# Reading the interface between a minibinder and HA275_00930

The target is UPF0146 protein HA275_00930, from a Halobacteriales archaeon: MHSDSTTSLLSILRPFKRLVEVGIGSRFDVAHSLSENRIIVATDIHQCNPPDGVQFVLDDICDPLLDLYSKADIIYALNLPPELHQPTLNVALQVKSKFLFTTLGNDFPEIPVRIETTPGETIYWALE

The starting design is a 69-residue minibinder: QKLSESELERARKTIAEFVSEIMDGKDPEETAKRLRSVQEKYGDLLSPYLEERRDKYYERRRRRRRRRQ

The two are predicted to dock like this:
Amino acid sequence: MHSDSTTSLLSILRPFKRLVEVGIGSRFDVAHSLSENRIIVATDIHQCNPPDGVQFVLDDICDPLLDLYSKADIIYALNLPPELHQPTLNVALQVKSKFLFTTLGNDFPEIPVRIETTPGETIYWALE
Amino acid sequence: QKLSESELERARKTIAEFVSEIMDGKDPEETAKRLRSVQEKYGDLLSPYLEERRDKYYERRRRRRRRRQ
């Protein structure tokens, strides 16, 4: 059983086959569910231990291994800190990936976005 | 004791190559096993590099929060 947030994110992300999650942290449920029949790579500057279906790589999105992202259909980030909005957009632009993210509470997008409202999340589309 | 810059770059390149193979769907279970093995082998060598960057990231975040207040 999924929360409204997880349900909304899965509905939006499920059309994509090769996904990279930036800043996965300790929340694995979205990536784990997607990994059942998709290719999911997850990155973070901190060591994380997602379930085996999610391929984890240590990476700093501000000094990225670009080739980690180069075949992604979409890059997504959950609760992305404001200081990482522009660096992640720069990576997505360079590799020609779609890019969406969500933010914590009072944080607002610091890059141009289209807003998609769902029952569980406000989704910020930076590159469609 | 210190990784040379070229040793670090080779480790990162090997990691990226395995990710690319996983994304291409070429034997993804075996390639994922190799990816984890490479990162475990070089993990102690990669971690100090990323710890230094994390420290700089947290300092930048603290300065931004002070400006907001």
């Amino acid at each position: 059983m999924h929360s409204d947030s997880t349900t909304s994110l899965l509905s939006i992300l499920r059309p994509f086959k090769r996904l990279v999650e930036v800043g996965i942290g300790s929340r694995f449920d979205v990536a784990h569910s997607l990994s059942e029949n998709r290719i999911i790579v997850a990155t973070d500057i901190h060591q994380c231990n997602p379930p085996d279906g999610v391929q984890f790589v240590l990476d700093d999105i501000c000094d990225p291994l670009l080739d980690l992202y180069s075949k992604a259909d979409i890059i997504y980030a959950l609760n992305l800190p404001p200081e990482l909005h522009q660096p992640t957009l720069n990576v997505a632009l360079q590799v020609k990936s779609k890019f969406l993210f969500t933010t914590l509470g009072n944080d607002f997008p610091e890059i141009p976005v289209r807003i998609e409202t769902t029952p569980g999340e406000t989704i910020y589309w930076a590159l469609e | 004791q210190k990784l040379s810059e070229s040793e670090l770059e080779r480790a990162r390149k090997t990691i990226a190559e395995f990710v690319s193979e996983i994304m291409d769907g070429k034997d993804p279970e075996e390639t994922a096993k190799r990816l984890r093995s490479v990162q475990e082998k070089y993990g102690d060598l990669l971690s100090p590099y990323l710890e230094e960057r994390r420290d700089k990231y947290y300092e930048r975040r603290r300065r931004r929060r002070r400006r907001r207040q």

The target's site is a hydrophobic stretch, including I45, V57, L58, L65 and L68, bordered by acidic D59, D60 and D63 and by basic R18 and K71. The binder lays two helices across it. All structures and binding effects here are predicted by computation, and none is measured. Each mutant carries substitutions in the binder and is compared with the baseline, the best design so far.

## S20->N

Problem: Does the binder bind the target better with S20->N, in helix 1?

Solution: No, predicted binding is about the same. Serine hydrogen-bonds to target K71, while asparagine rests against that lysine and bonds to target S70. One polar contact appears to replace another, and the baseline stays.

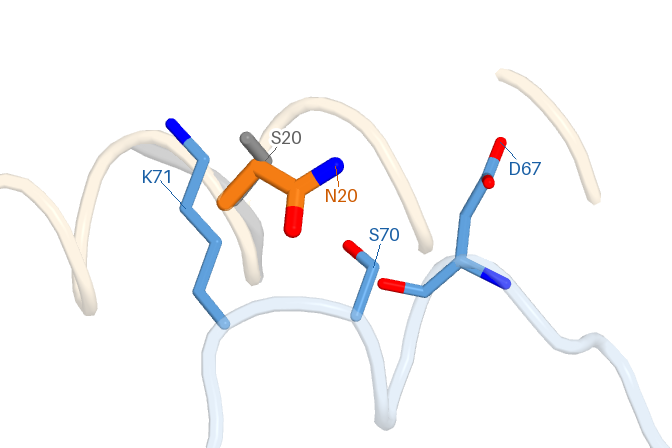
S20->N near target D67, S70 and K71, with the old side chain gray, the new one orange and target residues blue. These views use one predicted model apiece and draw its polar contacts as dashes; the text counts only contacts that most of the models share.

## R54->Q

Problem: Briefly, what does R54->Q in helix 2 do to binding?

Solution: It has essentially no predicted effect. Glutamine still touches target I45, but gives up arginine's hydrogen bond to that backbone and its contact with target H46. As the binder shifts, its R12 gains a salt bridge to target D59 and its R53 loses one to target D60, perhaps an even trade. We keep arginine.

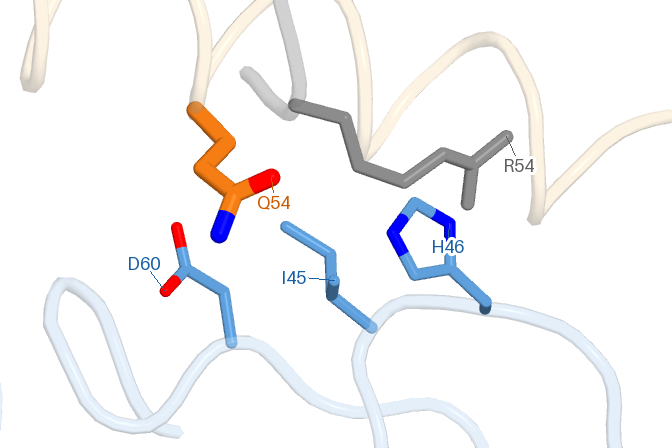
R54->Q beside target I45, H46 and D60.

## R12->H/Q39->I/R68->N

Problem: Does R12->H/Q39->I/R68->N bring stronger binding than the baseline's?

Solution: No, predicted binding weakens. Histidine only grazes target L65, where arginine packs; isoleucine cannot supply glutamine's hydrogen bond to the target F56 backbone; and asparagine drops a salt bridge to target D107. The pose also moves. Any of these losses may contribute, and the mutant is set aside.

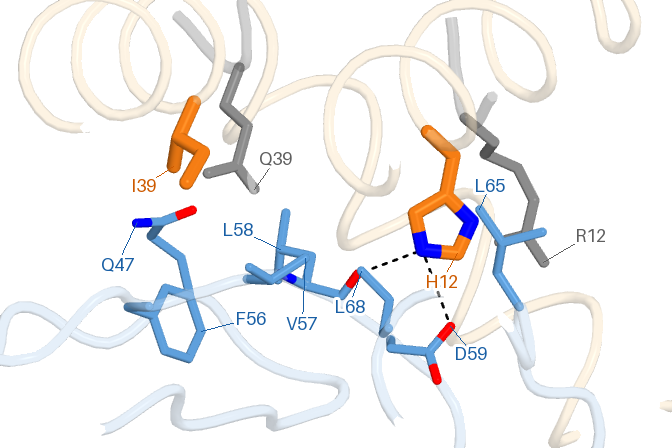
R12->H and Q39->I with target F56, V57, D59 and L65.

## L50->V/R54->N/Y57->R

Problem: Would L50->V/R54->N/Y57->R, all in helix 2, count as affinity-maturing?

Solution: No, modelled affinity stays flat. The smaller valine loosens the contact with target L58, but asparagine finds a hydrogen bond to target D60, and position 57 moves from target E83 and L84 to C62 and D63. Gains and losses seem to cancel in a shifted pose, so the starting design remains the baseline.

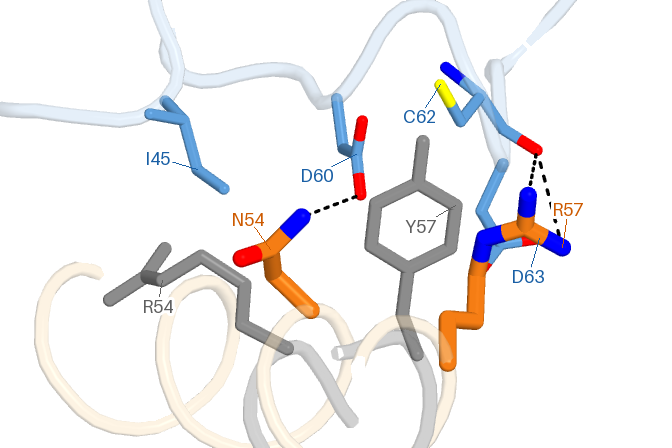
Y57->R and R54->N near target I45, D60, C62 and D63, with the old binder laid onto the new pose.

## M23->N

Problem: What happens to binding if we go with M23->N, in helix 1?

Solution: It is predicted to improve. Methionine lies against target R18, V41 and K71, whereas asparagine only brushes that region. The binder resettles: R12 pairs with target D59, S47 hydrogen-bonds to the target I45 backbone, and L50 reaches that same isoleucine, though some contacts with target K71 and V57 go. The benefit probably comes from this repositioning.

M23->N is carried forward. In the new baseline, binder R54 forms a salt bridge with target D60, and binder Y57 has no lasting partner.

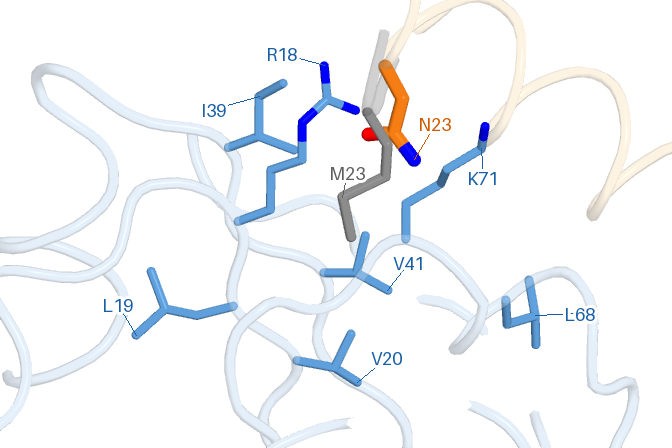
M23->N among target R18, I39, V41 and K71.

## I15->D/L50->F/Y57->G

Problem: Is the target bound better with I15->D/L50->F/Y57->G?

Solution: No, predicted binding is far worse, and no reliable pose emerges. In the baseline, I15 covers target V57 and L50 sits against target I45, L58 and D59. A charge on a hydrophobic patch, a bulky ring and a helix-weakening glycine are all plausible causes. None is kept.

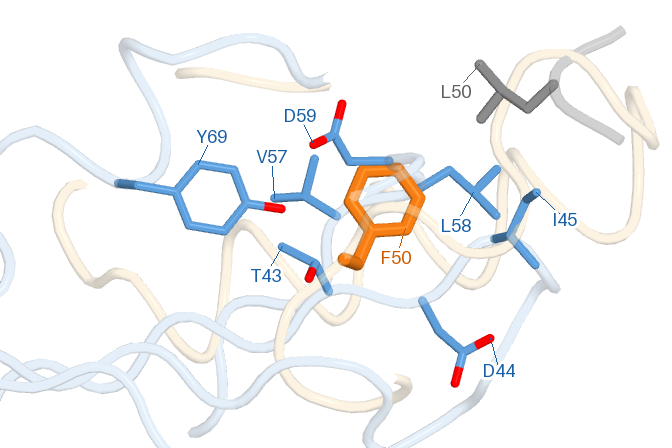
L50->F laid onto the earlier pose, near target I45, L58 and D59.

## R12->Y/G43->N/R54->V

Problem: In brief, how does R12->Y/G43->N/R54->V affect binding?

Solution: It severely impairs predicted binding, leaving the binder's placement uncertain. The arginines that pair with target D59 and D60 are both gone, and a side chain appears where glycine skims target Q47 and L58. Lost charge pairing is a reasonable guess, but these substitutions are not separated here. The baseline stands.

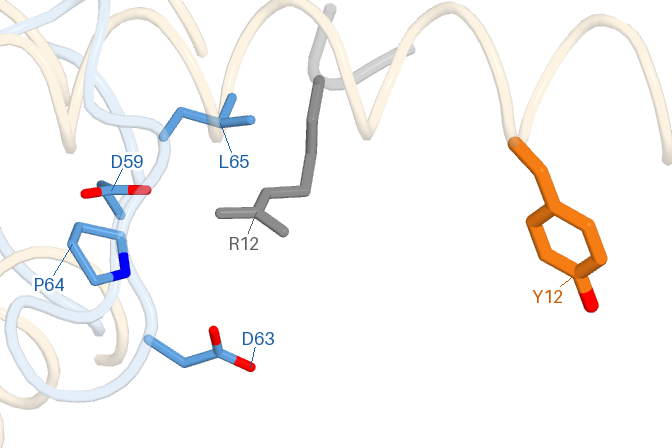
R12->Y laid onto the earlier pose, near target D59, D63 and L65.

## L50->I

Problem: Does L50->I yield stronger binding than the baseline's?

Solution: No, computed binding weakens sharply. Isoleucine still meets target I45 and L58 but misses D59. The pose shifts, separating binder E51 from target I45 and breaking the bridge from binder R54 to target D60. Branching next to the backbone may spoil the fit even at equal size, so leucine stays.

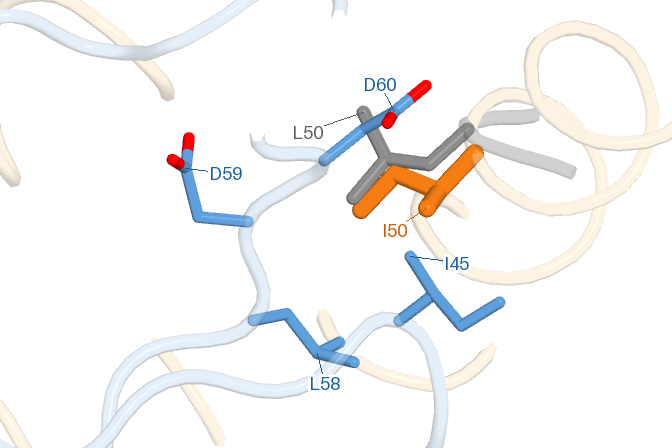
L50->I against target I45, L58, D59 and D60.

## L50->W

Problem: Would L50->W be considered an affinity-maturing substitution?

Solution: No, it greatly erodes predicted affinity. Tryptophan touches the same target residues as leucine, but the binder moves. Despite some new contacts, its Q39 and S47 lose hydrogen bonds to the backbones of target L58 and I45. The large ring probably displaces helix 2, and again we keep leucine.

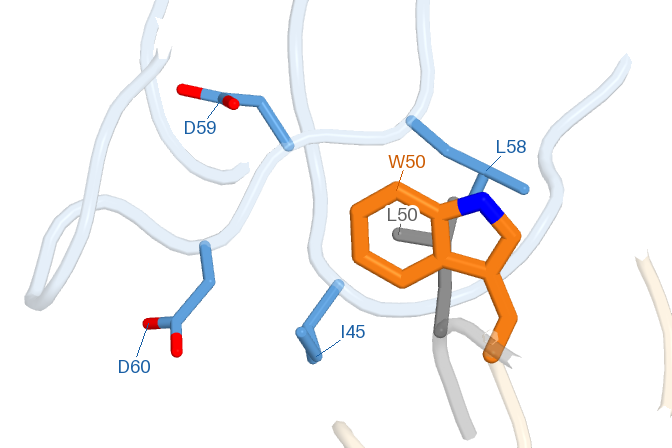
L50->W near target I45, L58 and D59, with the old binder laid onto the new pose.

## N23->T

Problem: What becomes of binding with N23->T?

Solution: Nothing much; the prediction is roughly unchanged. Threonine makes firmer contact with target R18 and K71, and binder S20 regains its hydrogen bond to that lysine. The added contacts bring no evident gain, and asparagine stays.

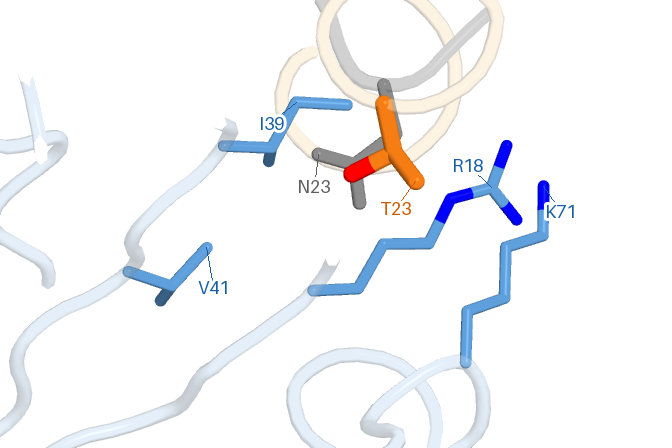
N23->T beside target R18, I39, V41 and K71.

## R54->I

Problem: Does the binder hold the target better with R54->I?

Solution: No, it is predicted to bind far worse, with no dependable pose. Arginine lies along target I45 and L84 while pairing with target D60. Isoleucine has neither that reach nor that charge, which likely explains the result. It is not adopted.

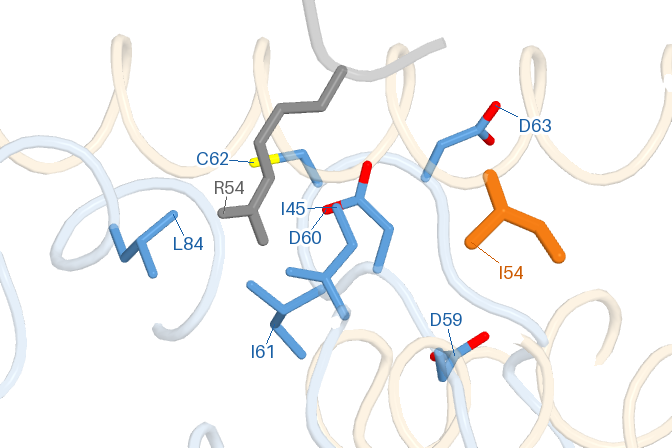
R54->I laid onto the earlier pose, near target I45, D60 and L84.

## R54->L

Problem: Briefly, what about R54->L and binding?

Solution: It strongly impairs modelled binding. Leucine merely skims target I45, D60, C62 and L84, and a new bridge from binder R61 to target E110 does not compensate, so arginine stays. Recall that glutamine is tolerated here in the starting design, where R54 has no bridge to target D60. The position may become demanding once that bridge forms, or may simply need a polar residue.

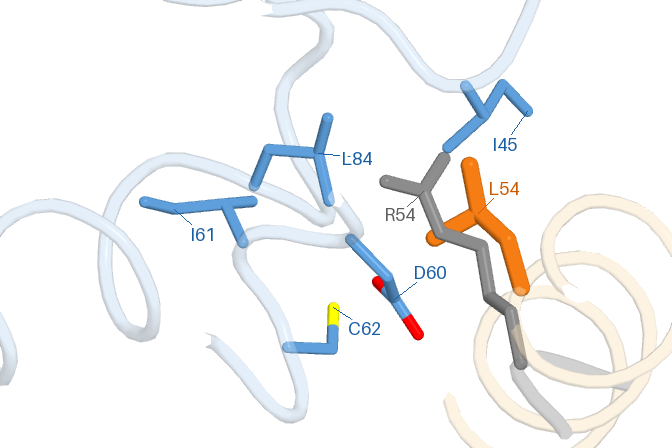
R54->L near target I45, D60, C62 and L84.

## A16->Y/L35->F/R53->Y

Problem: Does A16->Y/L35->F/R53->Y strengthen binding beyond the baseline?

Solution: No, expected binding is much weaker, and no convincing complex results. A16 sits lightly by target L65, D67 and L68, and L35 by target Q55 and F56, so aromatic rings could crowd either place. Replacing R53 also removes a salt bridge to target D63. We cannot apportion the damage, and the baseline holds.

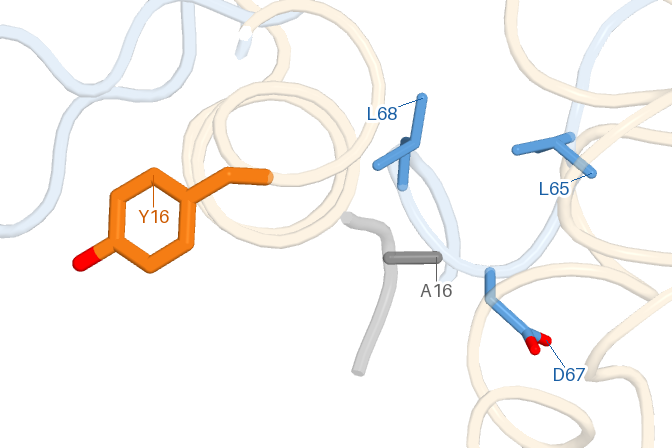
A16->Y laid onto the earlier pose, near target L65, D67 and L68.

## S47->P

Problem: Does S47->P qualify as affinity-maturing?

Solution: No, computed affinity falls steeply, and the binder has no trustworthy placement. Proline removes serine's hydrogen bond to the target I45 backbone. Lacking an amide hydrogen, it may also kink helix 2 where it crosses the site. Serine stays.

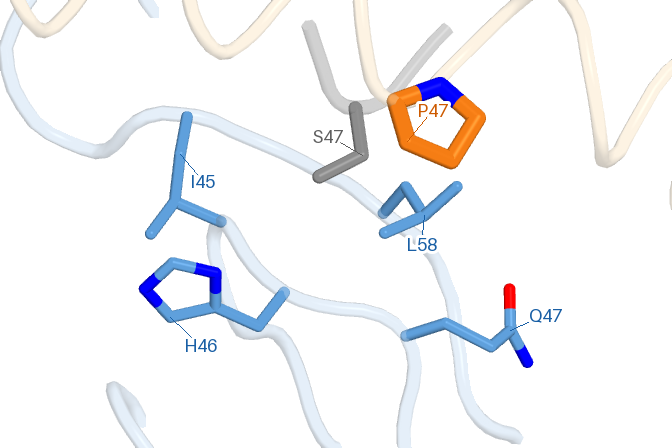
S47->P beside target I45, H46, Q47 and L58.

## K13->Q/Q39->N/R68->K

Problem: What happens to binding if we choose K13->Q/Q39->N/R68->K?

Solution: Predicted binding improves. The shorter N39 keeps the hydrogen bond to the target F56 backbone, gives up the one to target L58, and bonds through its own backbone to target Q47. Binder L35 now settles onto target Q55 and V57. Position 13 still only grazes target L65, and position 68 remains unengaged. The contacts point toward Q39->N, but no mutant isolates it. All three substitutions enter the baseline.

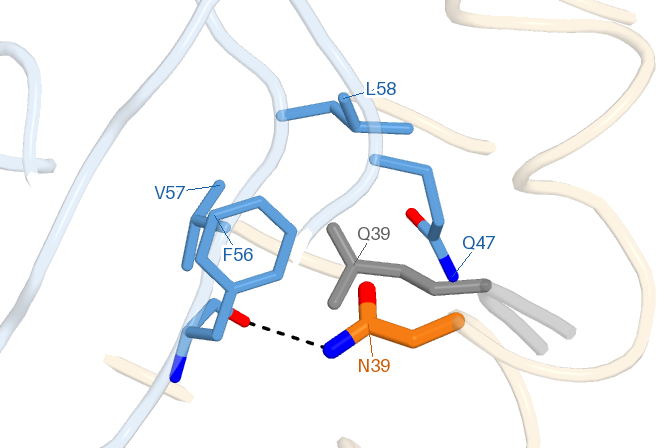
Q39->N with target Q47, F56, V57 and L58.

## Y57->R

Problem: Does the binder bind better with Y57->R alone?

Solution: No, about the same in the prediction. Tyrosine has no stable partner, whereas arginine forms a salt bridge with target D63. Binder R53 already pairs with that aspartate, so another positive charge may add little. The baseline is unchanged.

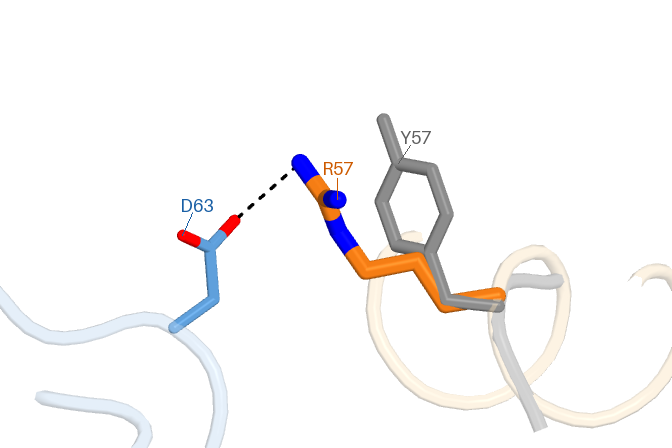
Y57->R beside target D63.

## V19->L/N23->Y/R54->A

Problem: Finding V19->L/N23->Y/R54->A in a mutant, what should we expect of binding?

Solution: It is predicted to be heavily impaired. Leucine adds contact with target D67, and tyrosine spreads over target R18, I39, V41 and K71. Alanine, however, cannot pair with target D60, and in the shifted pose binder S47 loses its bond to the target I45 backbone. This fits the other hydrophobic replacements of R54, although bulk in helix 1 may contribute. The mutant is dropped.

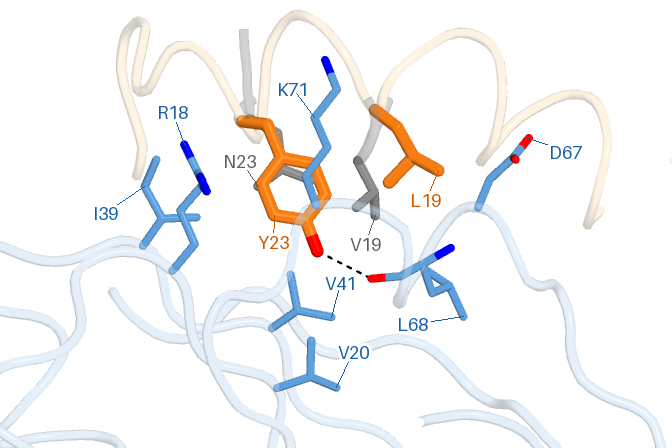
N23->Y and V19->L among target R18, I39, V41, D67, L68 and K71.

## What the target wants from a binder

The best design carries K13->Q/M23->N/Q39->N/R68->K and is predicted to bind far better than the start, with a confidently modelled interface: QKLSESELERARQTIAEFVSEINDGKDPEETAKRLRSVNEKYGDLLSPYLEERRDKYYERRRRRRRRKQ

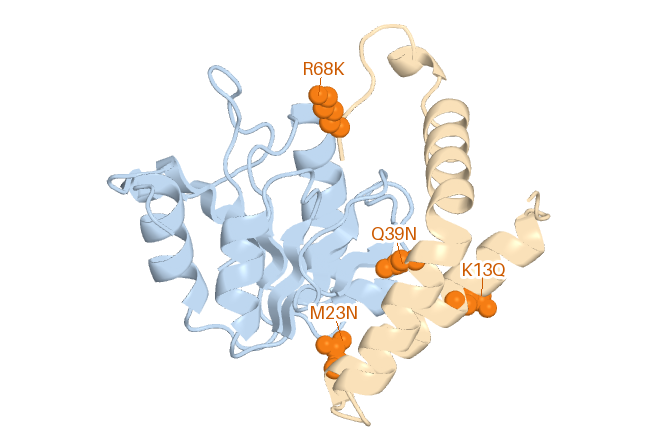
The whole final complex, with the target pale blue, the binder pale orange and side chains that differ from the start as orange spheres.

The predictions favor a hydrophobic center of well-fitted aliphatic side chains: binder I15 and L35 on target V57, V19 on target L68, and L46 and L50 on target L58. Shape appears critical at position 50, where leucine far outperforms isoleucine and tryptophan.

Around that center, they favor binder arginines at 12, 53 and 54, facing target D59, D63 and D60 respectively, with the most direct evidence for R54. Small polar binder residues, N39 and S47, hydrogen-bond to the target backbone. At position 23, compact asparagine or threonine is preferred to methionine.

The predictions argue against hydrophobic replacements for R54 and proline at 47. Less certainly, since these come only in combinations, they discourage an acid at 15 and aromatic rings at 12, 16, 35 or 53. Extra contacts at the rim seem to matter less than keeping helix 2 seated on target I45, L58 and D60.